The target was a GxxExxY protein from Oxalobacteraceae.

Target sequence: MHNAVWYQLECLQIQRAVGNVYQKLGRNLAEADYQQELSAEFTKLGIPYSNFQPSVSVGKQAHKLTHSLPHFICHGVIAVKIKVLPTTQHEHVARVSNFLKTSKSRLAILANFGTQPNATIELITR

Starting nanobody, numbered sequentially rather than by an antibody scheme: QVQLVESGGGLVQAGGSLRLSCAASGSIFSNYGVGWYRQAPGKQRELVAAIMNGLPPGYADSVKGRFTLSRDNAKNTVYLQMNSLKPEDTAVYYCNVLFSDSYWGQGTQVTVSS

This is the structural model for those sequences.
């Protein structure tokens, strides 16, 4: 069993952070609100993370590229993507899976803050 | 609202085994990671085992090789097989899937005598 290789305890810690943010803010706010609060929660829980930023910004095309990218990389290897939708859809899972194929990340957490009674969590692996 | 019920605790001699169960109302285990936590008197709750859908189970160093976590989604139940128990494993054991610290069940007491 390779606990550290799969980062299961770290993933659960991220799930807790998502849950704490949902408890504080509720559902159906802007993605930016959740991103800001989740970064604060990561800091509070001692979760190392980096914000993902595009290297080039050209109008609406840069905006579309940002929508495809994760919002955070936690522990250098776990991508975290925020959505605010009534349900998590297959096309969002597929986009995250494609990101993993071209990155050093082996794991992604898709956190949807548009659902009840809690945010939904989907773990995506390559 | 999901309810989690821990069971399977008891008194056991050092070196013995117990199997804990965590049953949930609803299908939460297929969509969320589940952690087993324990709390000894006067100590903080600690995460000892975690299972995430799509990954093998993970364990804290203090229980690796002795505890085995498994999940039965059809029964909506998670199990913790605890082998080679030591007196320091004595604690109330809780399972938790909730995203916040707002609710913990009563847990199940495990007492390991020397």
């Amino acid at each position: 069993m390779h606990n550290a290789v799969w980062y299961q305890l770290e993933c659960l810690q991220i799930q807790r952070a998502v849950g704490n943010v949902y408890q504080k803010l509720g559902r159906n706010l802007a993605e930016a609100d959740y991103q800001q609060e989740l970064s604060a929660e990561f800091t509070k829980l001692g979760i190392p993370y980096s914000n993902f930023q595009p290297s080039v910004s050209v109008g609406k095309q840069a905006h579309k590229l940002t929508h495809s990218l994760p919002h955070f990389i936690c522990h250098g290897v776990i991508a975290v993507k925020i959505k605010v939708l009534p349900t998590t859809q297959h096309e969002h899972v597929a986009r995250v899976s494609n990101f993993l194929k071209t990155s050093k990340s082996r794991l992604a957490i898709l956190a949807n803050f548009g659902t009840q009674p809690n945010a939904t969590i989907e773990l995506i692996t390559r | 609202q999901v309810q989690l019920v821990e069971s399977g605790g008891g008194l056991v001699q050092a070196g013995g085994s117990l199997r804990l169960s965590c049953a949930a109302s609803g299908s939460i285990f297929s969509n969320y990671g589940v952690g087993w936590y324990r709390q000894a008197p006067g100590k903080q709750r600690e995460l000892v085992a975690a299972i995430m859908n799509g990954l093998p189970p993970g364990y804290a160093d203090s229980v690796k090789g002795r505890f085995t976590l498994s999940r039965d989604n059809a029964k909506n139940t998670v199990y913790l097989q605890m082998n080679s128990l030591k007196p320091e494993d004595t604690a109330v054991y809780y399972c938790n899937v909730l995203f916040s610290d707002s609710y913990w069940g009563q847990g199940t007491q495990v007492t390991v005598s020397s």

Every structure and outcome below was computed, and none was confirmed by experiment.

The first design combined Tyr32Leu and Gly35Phe in the binder's CDR1. Tyr32 had hydrogen-bonded to the backbone of target Ala119 and rested on Ile121, while Gly35 had only grazed target Leu12. With both substitutions, predicted affinity fell sharply. The variant could not be placed reliably on the target. Either the lost hydrogen bond or the added bulk could have been responsible, and the starting design remained the parent.

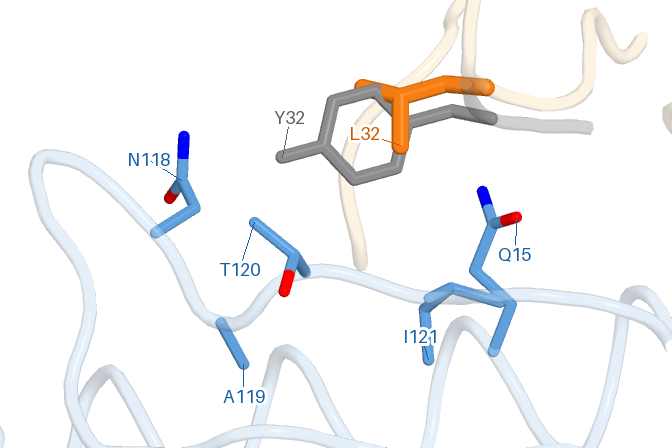
Tyr32Leu laid onto the parent's pose near target Ala119 and Ile121, with the old side chain gray, the new one orange and target residues blue. Dashes in these pictures mark polar contacts in a single prediction; the description keeps to bonds found in a majority of the models.

Gly35Leu came next, together with Asp101Gln in CDR3. Gly35 had lain at the edge of target Leu12, and Asp101 had formed a salt bridge with target Arg16. The modelled affinity conferred by the pair trailed the parent's by a wide margin. No dependable pose emerged. Neutral glutamine cannot keep a salt bridge, but that cost could not be separated from possible crowding at position 35.

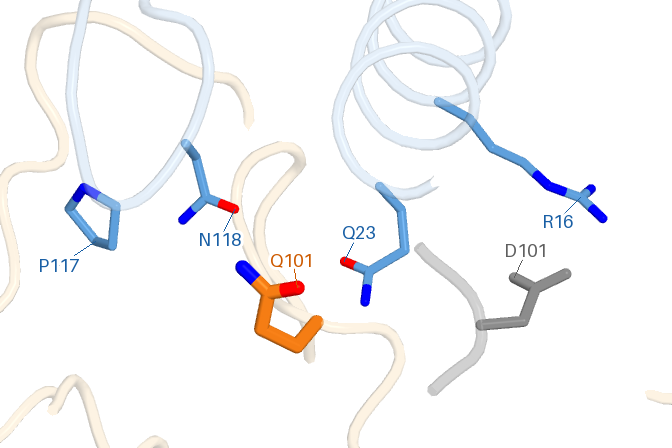
Asp101Gln laid onto the parent's pose, with target Arg16, Gln23, Pro117 and Asn118.

Gly35Lys changed only the glycine beside target Leu12. Carrying it, the nanobody was predicted to bind far more weakly than the parent. Its position on the target was uncertain. Glycine has no side chain, so the likely explanation was that a long, charged one found neither room nor a suitable partner next to the leucine.

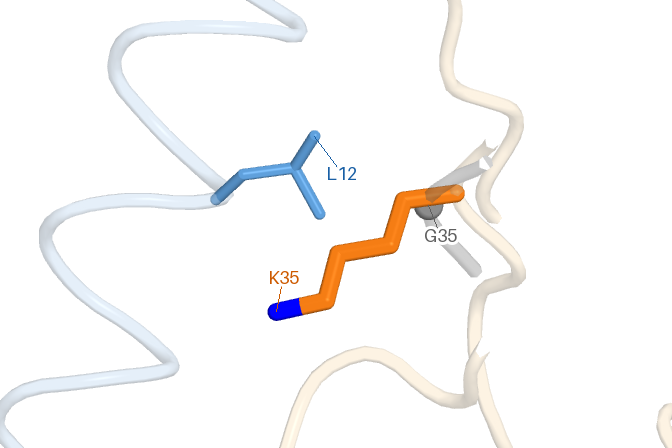
Gly35Lys beside target Leu12.

Phe99Ile and Ser102Lys were made together in CDR3. Phe99 had lain against target Gly19, and Ser102 had made no lasting contact. With these substitutions, computed affinity rose, and the design became the parent. Ile99 packed against target Asn118, and Lys102 brushed Gln23. Binder Tyr32 also gained contact with target Gln15, as did binder Leu98 with Arg16. Replacing the ring with a smaller, branched side chain may have let the loop settle closer, although neither substitution was tested alone.

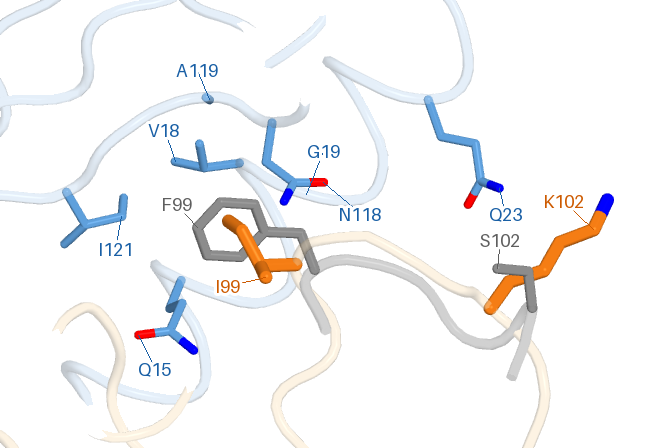
Phe99Ile and Ser102Lys among target residues including Gly19, Gln23 and Asn118.

Leu55Ile altered a CDR2 residue that had rested on target Gln8 and Leu123. The expected affinity roughly equalled that of the parent, which was kept. Isoleucine held both contacts and also touched target Trp6, suggesting that this largely nonpolar patch accepted either shape of aliphatic side chain.

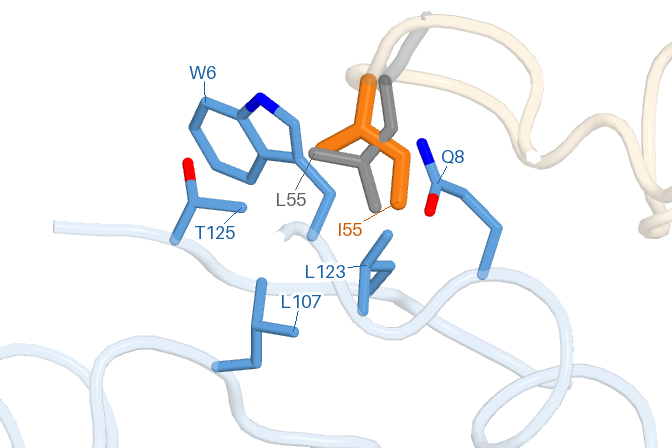
Leu55Ile with target Trp6, Gln8, Leu107, Leu123 and Thr125.

Gly35Leu was then made singly, again at the glycine that skimmed target Leu12. The resulting nanobody was modelled as a much weaker binder than the parent. It had no trustworthy pose. Leucine would ordinarily suit a leucine neighbour, so its failure alongside that of lysine pointed to size as the problem, whether at the interface or within the nanobody itself.

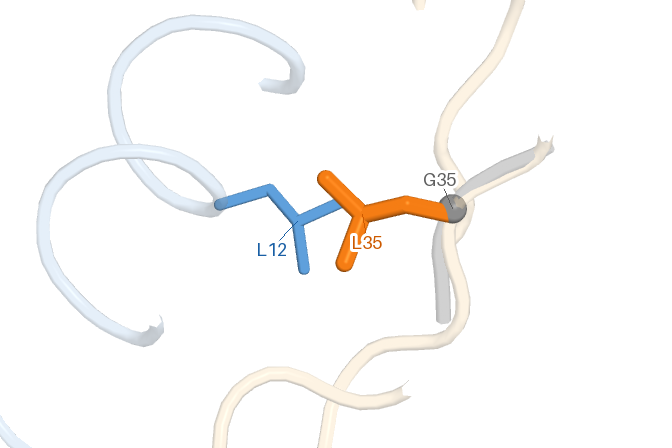
Gly35Leu laid onto the parent's pose beside target Leu12.

Leu98Ala shortened a CDR3 side chain that had leaned on target Arg16. With this substitution, predicted affinity increased, and the design was carried forward as the parent. Though smaller, alanine touched more of the target helix, reaching Leu12, Gln15 and Arg16. Binder Tyr32 left target Gln15, Ala119 and Ile121 to pack against and hydrogen-bond with Asn118, and framework Tyr37 gained a hydrogen bond to target Gln13. The leucine had probably held the binder slightly away from the helix.

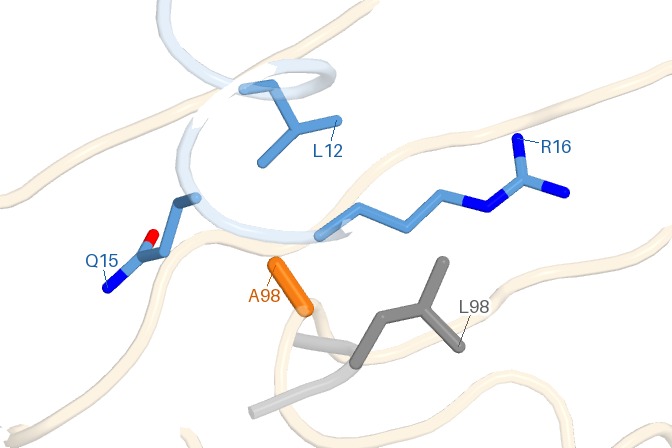
Leu98Ala with target Leu12, Gln15 and Arg16.

Tyr32Asp and Gly33Arg placed two charges in CDR1. Tyr32 had been packed against and hydrogen-bonded to target Asn118, and the Gly33 backbone had bonded to target Gln15. The computed affinity of this design lay far below the parent's. No reliable complex was obtained. Loss of the aromatic ring, the bulk of arginine near the helix, or both might have accounted for it.

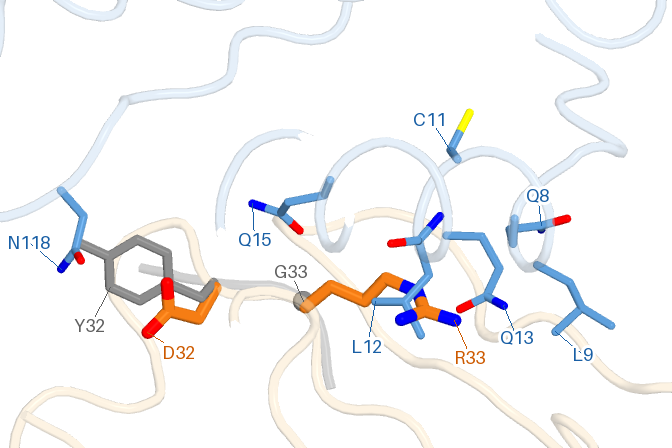
Gly33Arg and Tyr32Asp laid onto the parent's pose, with target residues including Leu12, Gln15 and Asn118.

Tyr59Met replaced a CDR2 residue that had made only glancing contact with target Leu9. Carrying it, the nanobody was predicted to bind about as well as the parent, and it was not retained. Methionine touched Leu9 just as lightly, so the tyrosine ring and hydroxyl seemed to contribute little.

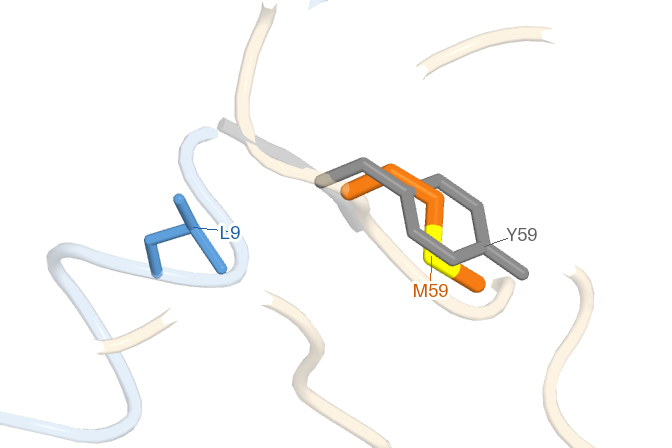
Tyr59Met near target Leu9.

Gly58Asn added a side chain where CDR2 had lightly met target Gln8 and Leu9. With it, modelled affinity dropped steeply. Asn58 packed against target Val5 and Gln8. Binder Tyr32 traded its hydrogen bond to target Asn118 for its earlier contacts with Ala119 and Ile121, and binder Asn96 bonded to Arg16, but framework Tyr37 and Leu47 both lost target Gln13. The new side chain may have wedged the binder into a poorer fit, despite making contacts of its own.

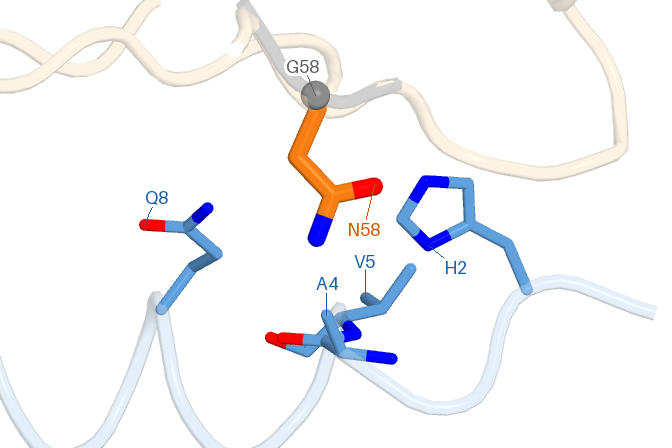
Gly58Asn, with the parent laid onto the new pose, near target His2, Ala4, Val5 and Gln8.

Asn31Asp introduced a negative charge at a CDR1 position that had scarcely reached target Gln15. The predicted affinity about matched the parent's, so asparagine stayed. Aspartate made the same faint contact, and was presumably too similar in shape and too peripheral in this pose to matter.

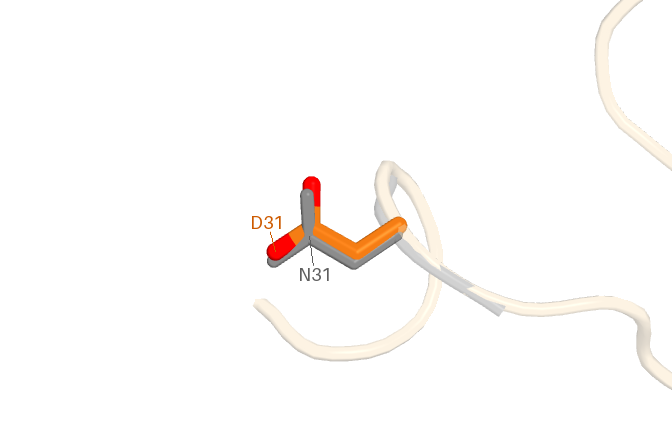
Asn31Asp, with no target residue near enough to be drawn.

Gly33Asp was paired with Tyr59Phe. The Gly33 backbone had hydrogen-bonded to target Gln15, and Tyr59 had grazed target Leu9. With the pair, the nanobody was expected to bind much like the parent, and neither was kept. Asp33 also bonded to Gln15, while Phe59 stayed at the margin of Leu9. Binder Ala50 and Met52 gained target Gln8 and binder Asn96 bonded to Arg16, whereas binder Tyr32 lost Asn118 and Tyr37 lost its bond to Gln13. These changes may have cancelled, and position 33 evidently could hold a short polar side chain.

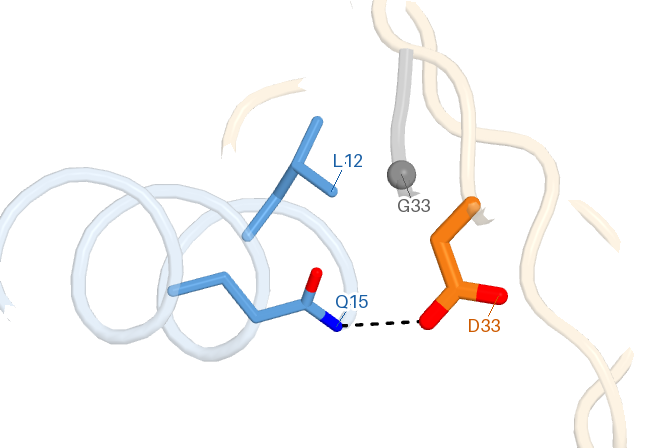
Gly33Asp with target Leu12 and Gln15.

Ala50Trp enlarged a CDR2 residue that had nestled against target Leu9 and Leu12. With tryptophan there, computed affinity fell. Trp50 kept Leu9 and hydrogen-bonded to target Gln8, but no longer packed against Leu12. Binder Tyr32 moved from target Asn118 to Ala119 and Ile121, and binder Tyr37 switched from Gln13 to Arg16. A methyl group apparently fitted the two leucines better than a broad indole ring did.

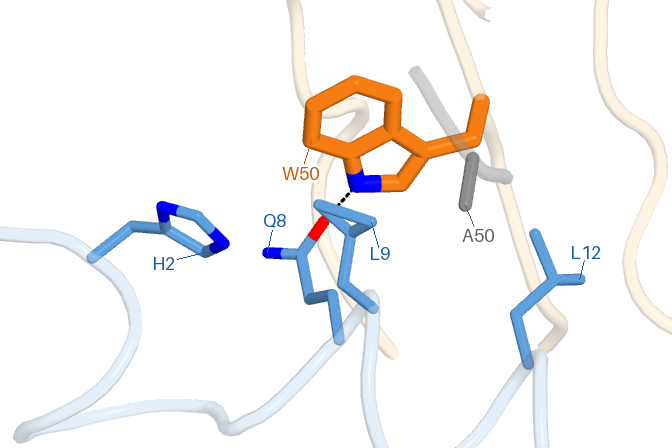
Ala50Trp with target His2, Gln8, Leu9 and Leu12.

Tyr59Ile put a branched side chain in place of the tyrosine on the fringe of target Leu9. The modelled affinity was about level with that of the parent, which stood. Isoleucine also made only slight contact with Leu9, consistent with a position lying outside the core of the interface.

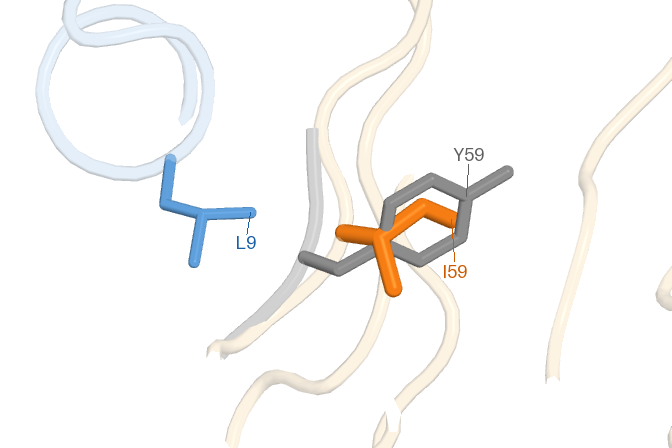
Tyr59Ile near target Leu9.

Met52Ser shortened a CDR2 side chain that had stretched across target Cys11, Leu12 and Gln15. Carrying it, the nanobody was predicted to be a stronger binder and became the parent. Ser52 exchanged that packing for a hydrogen bond to Gln15. Binder Asn31 bonded to the backbone of target Ile121, and binder Tyr32 gave up Asn118 for Gln15 and Gly19, while binder Tyr37 lost its bond to Gln13. A small hydroxyl side chain probably suited the glutamine amide and left room for CDR1 to move in.

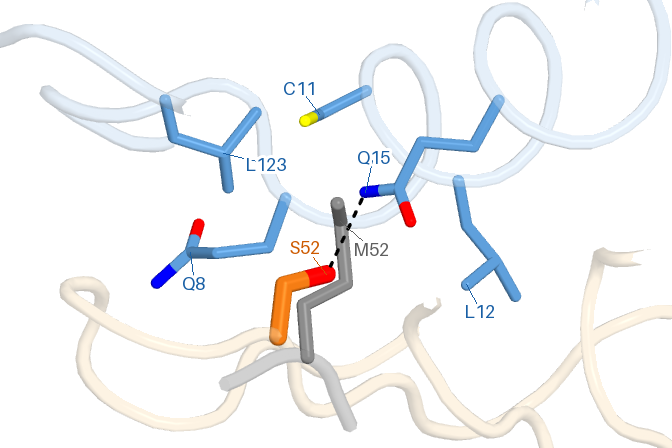
Met52Ser with target Gln8, Cys11, Leu12, Gln15 and Leu123.

Gly35Arg replaced the glycine that still lay just within reach of target Leu12. With arginine there, predicted affinity fell far below the parent's. The complex could not be modelled with confidence. Crowding was again the simplest reading, since nonpolar and charged replacements had fared alike.

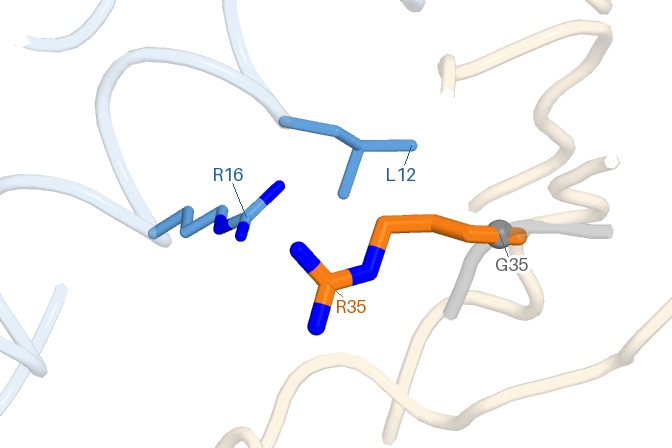
Gly35Arg with target Leu12 and Arg16.

The best design overall carried Met52Ser, Leu98Ala, Phe99Ile and Ser102Lys. It was predicted to bind far better than the starting nanobody, and its interface was modelled with confidence.

Final sequence: QVQLVESGGGLVQAGGSLRLSCAASGSIFSNYGVGWYRQAPGKQRELVAAISNGLPPGYADSVKGRFTLSRDNAKNTVYLQMNSLKPEDTAVYYCNVAISDKYWGQGTQVTVSS

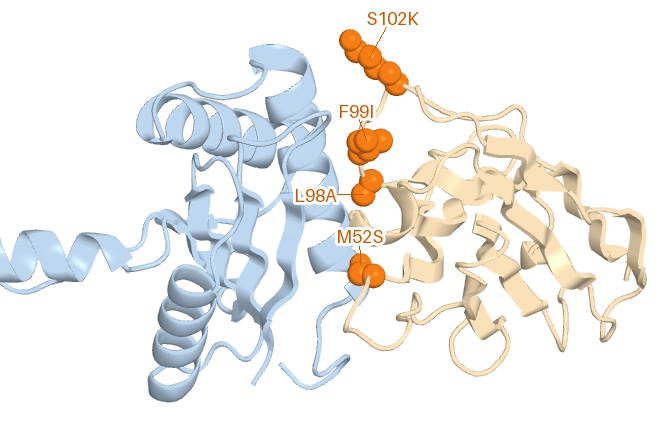
The final complex, with the target pale blue, the binder pale orange and the side chains changed by Met52Ser, Leu98Ala, Phe99Ile and Ser102Lys as orange spheres.

Taken together, the predictions favored small binder residues facing the target helix from Gln8 to Arg16. Alanine suited position 50, against target Leu9 and Leu12, and position 98, against Leu12, Gln15 and Arg16. Serine suited position 52, where it joined the Gly33 backbone in hydrogen-bonding to target Gln15. Larger nonpolar residues belonged around this centre, with binder Leu47 on the two target leucines and Leu55, for which isoleucine had also served, on the patch around Trp6 and Leu123. The backbones of binder Pro56 and Pro57 held target Gln8.

Binder Asn31 and Tyr32 supplied hydrogen bonds to the target backbone at Ile121 and Ala119, and Ile99 rested on Asn118, though its benefit was seen only together with Lys102. Target Arg16 took hydrogen bonds from binder Tyr37, Asn96 and the Ser100 backbone. Binder Asp101 lay against Arg16 and bonded to target Asn20, although it sat near the like charge of Glu41.

The predictions disfavored added bulk at binder Gly35 and Gly58 most strongly, and at Ala50 less severely. Both designs that replaced Tyr32 fared badly, but each carried a second substitution, so keeping it was a precaution. Position 59 was indifferent to the nonpolar residues tried. Where the binder met the helix, the models generally preferred trimming a side chain to enlarging one.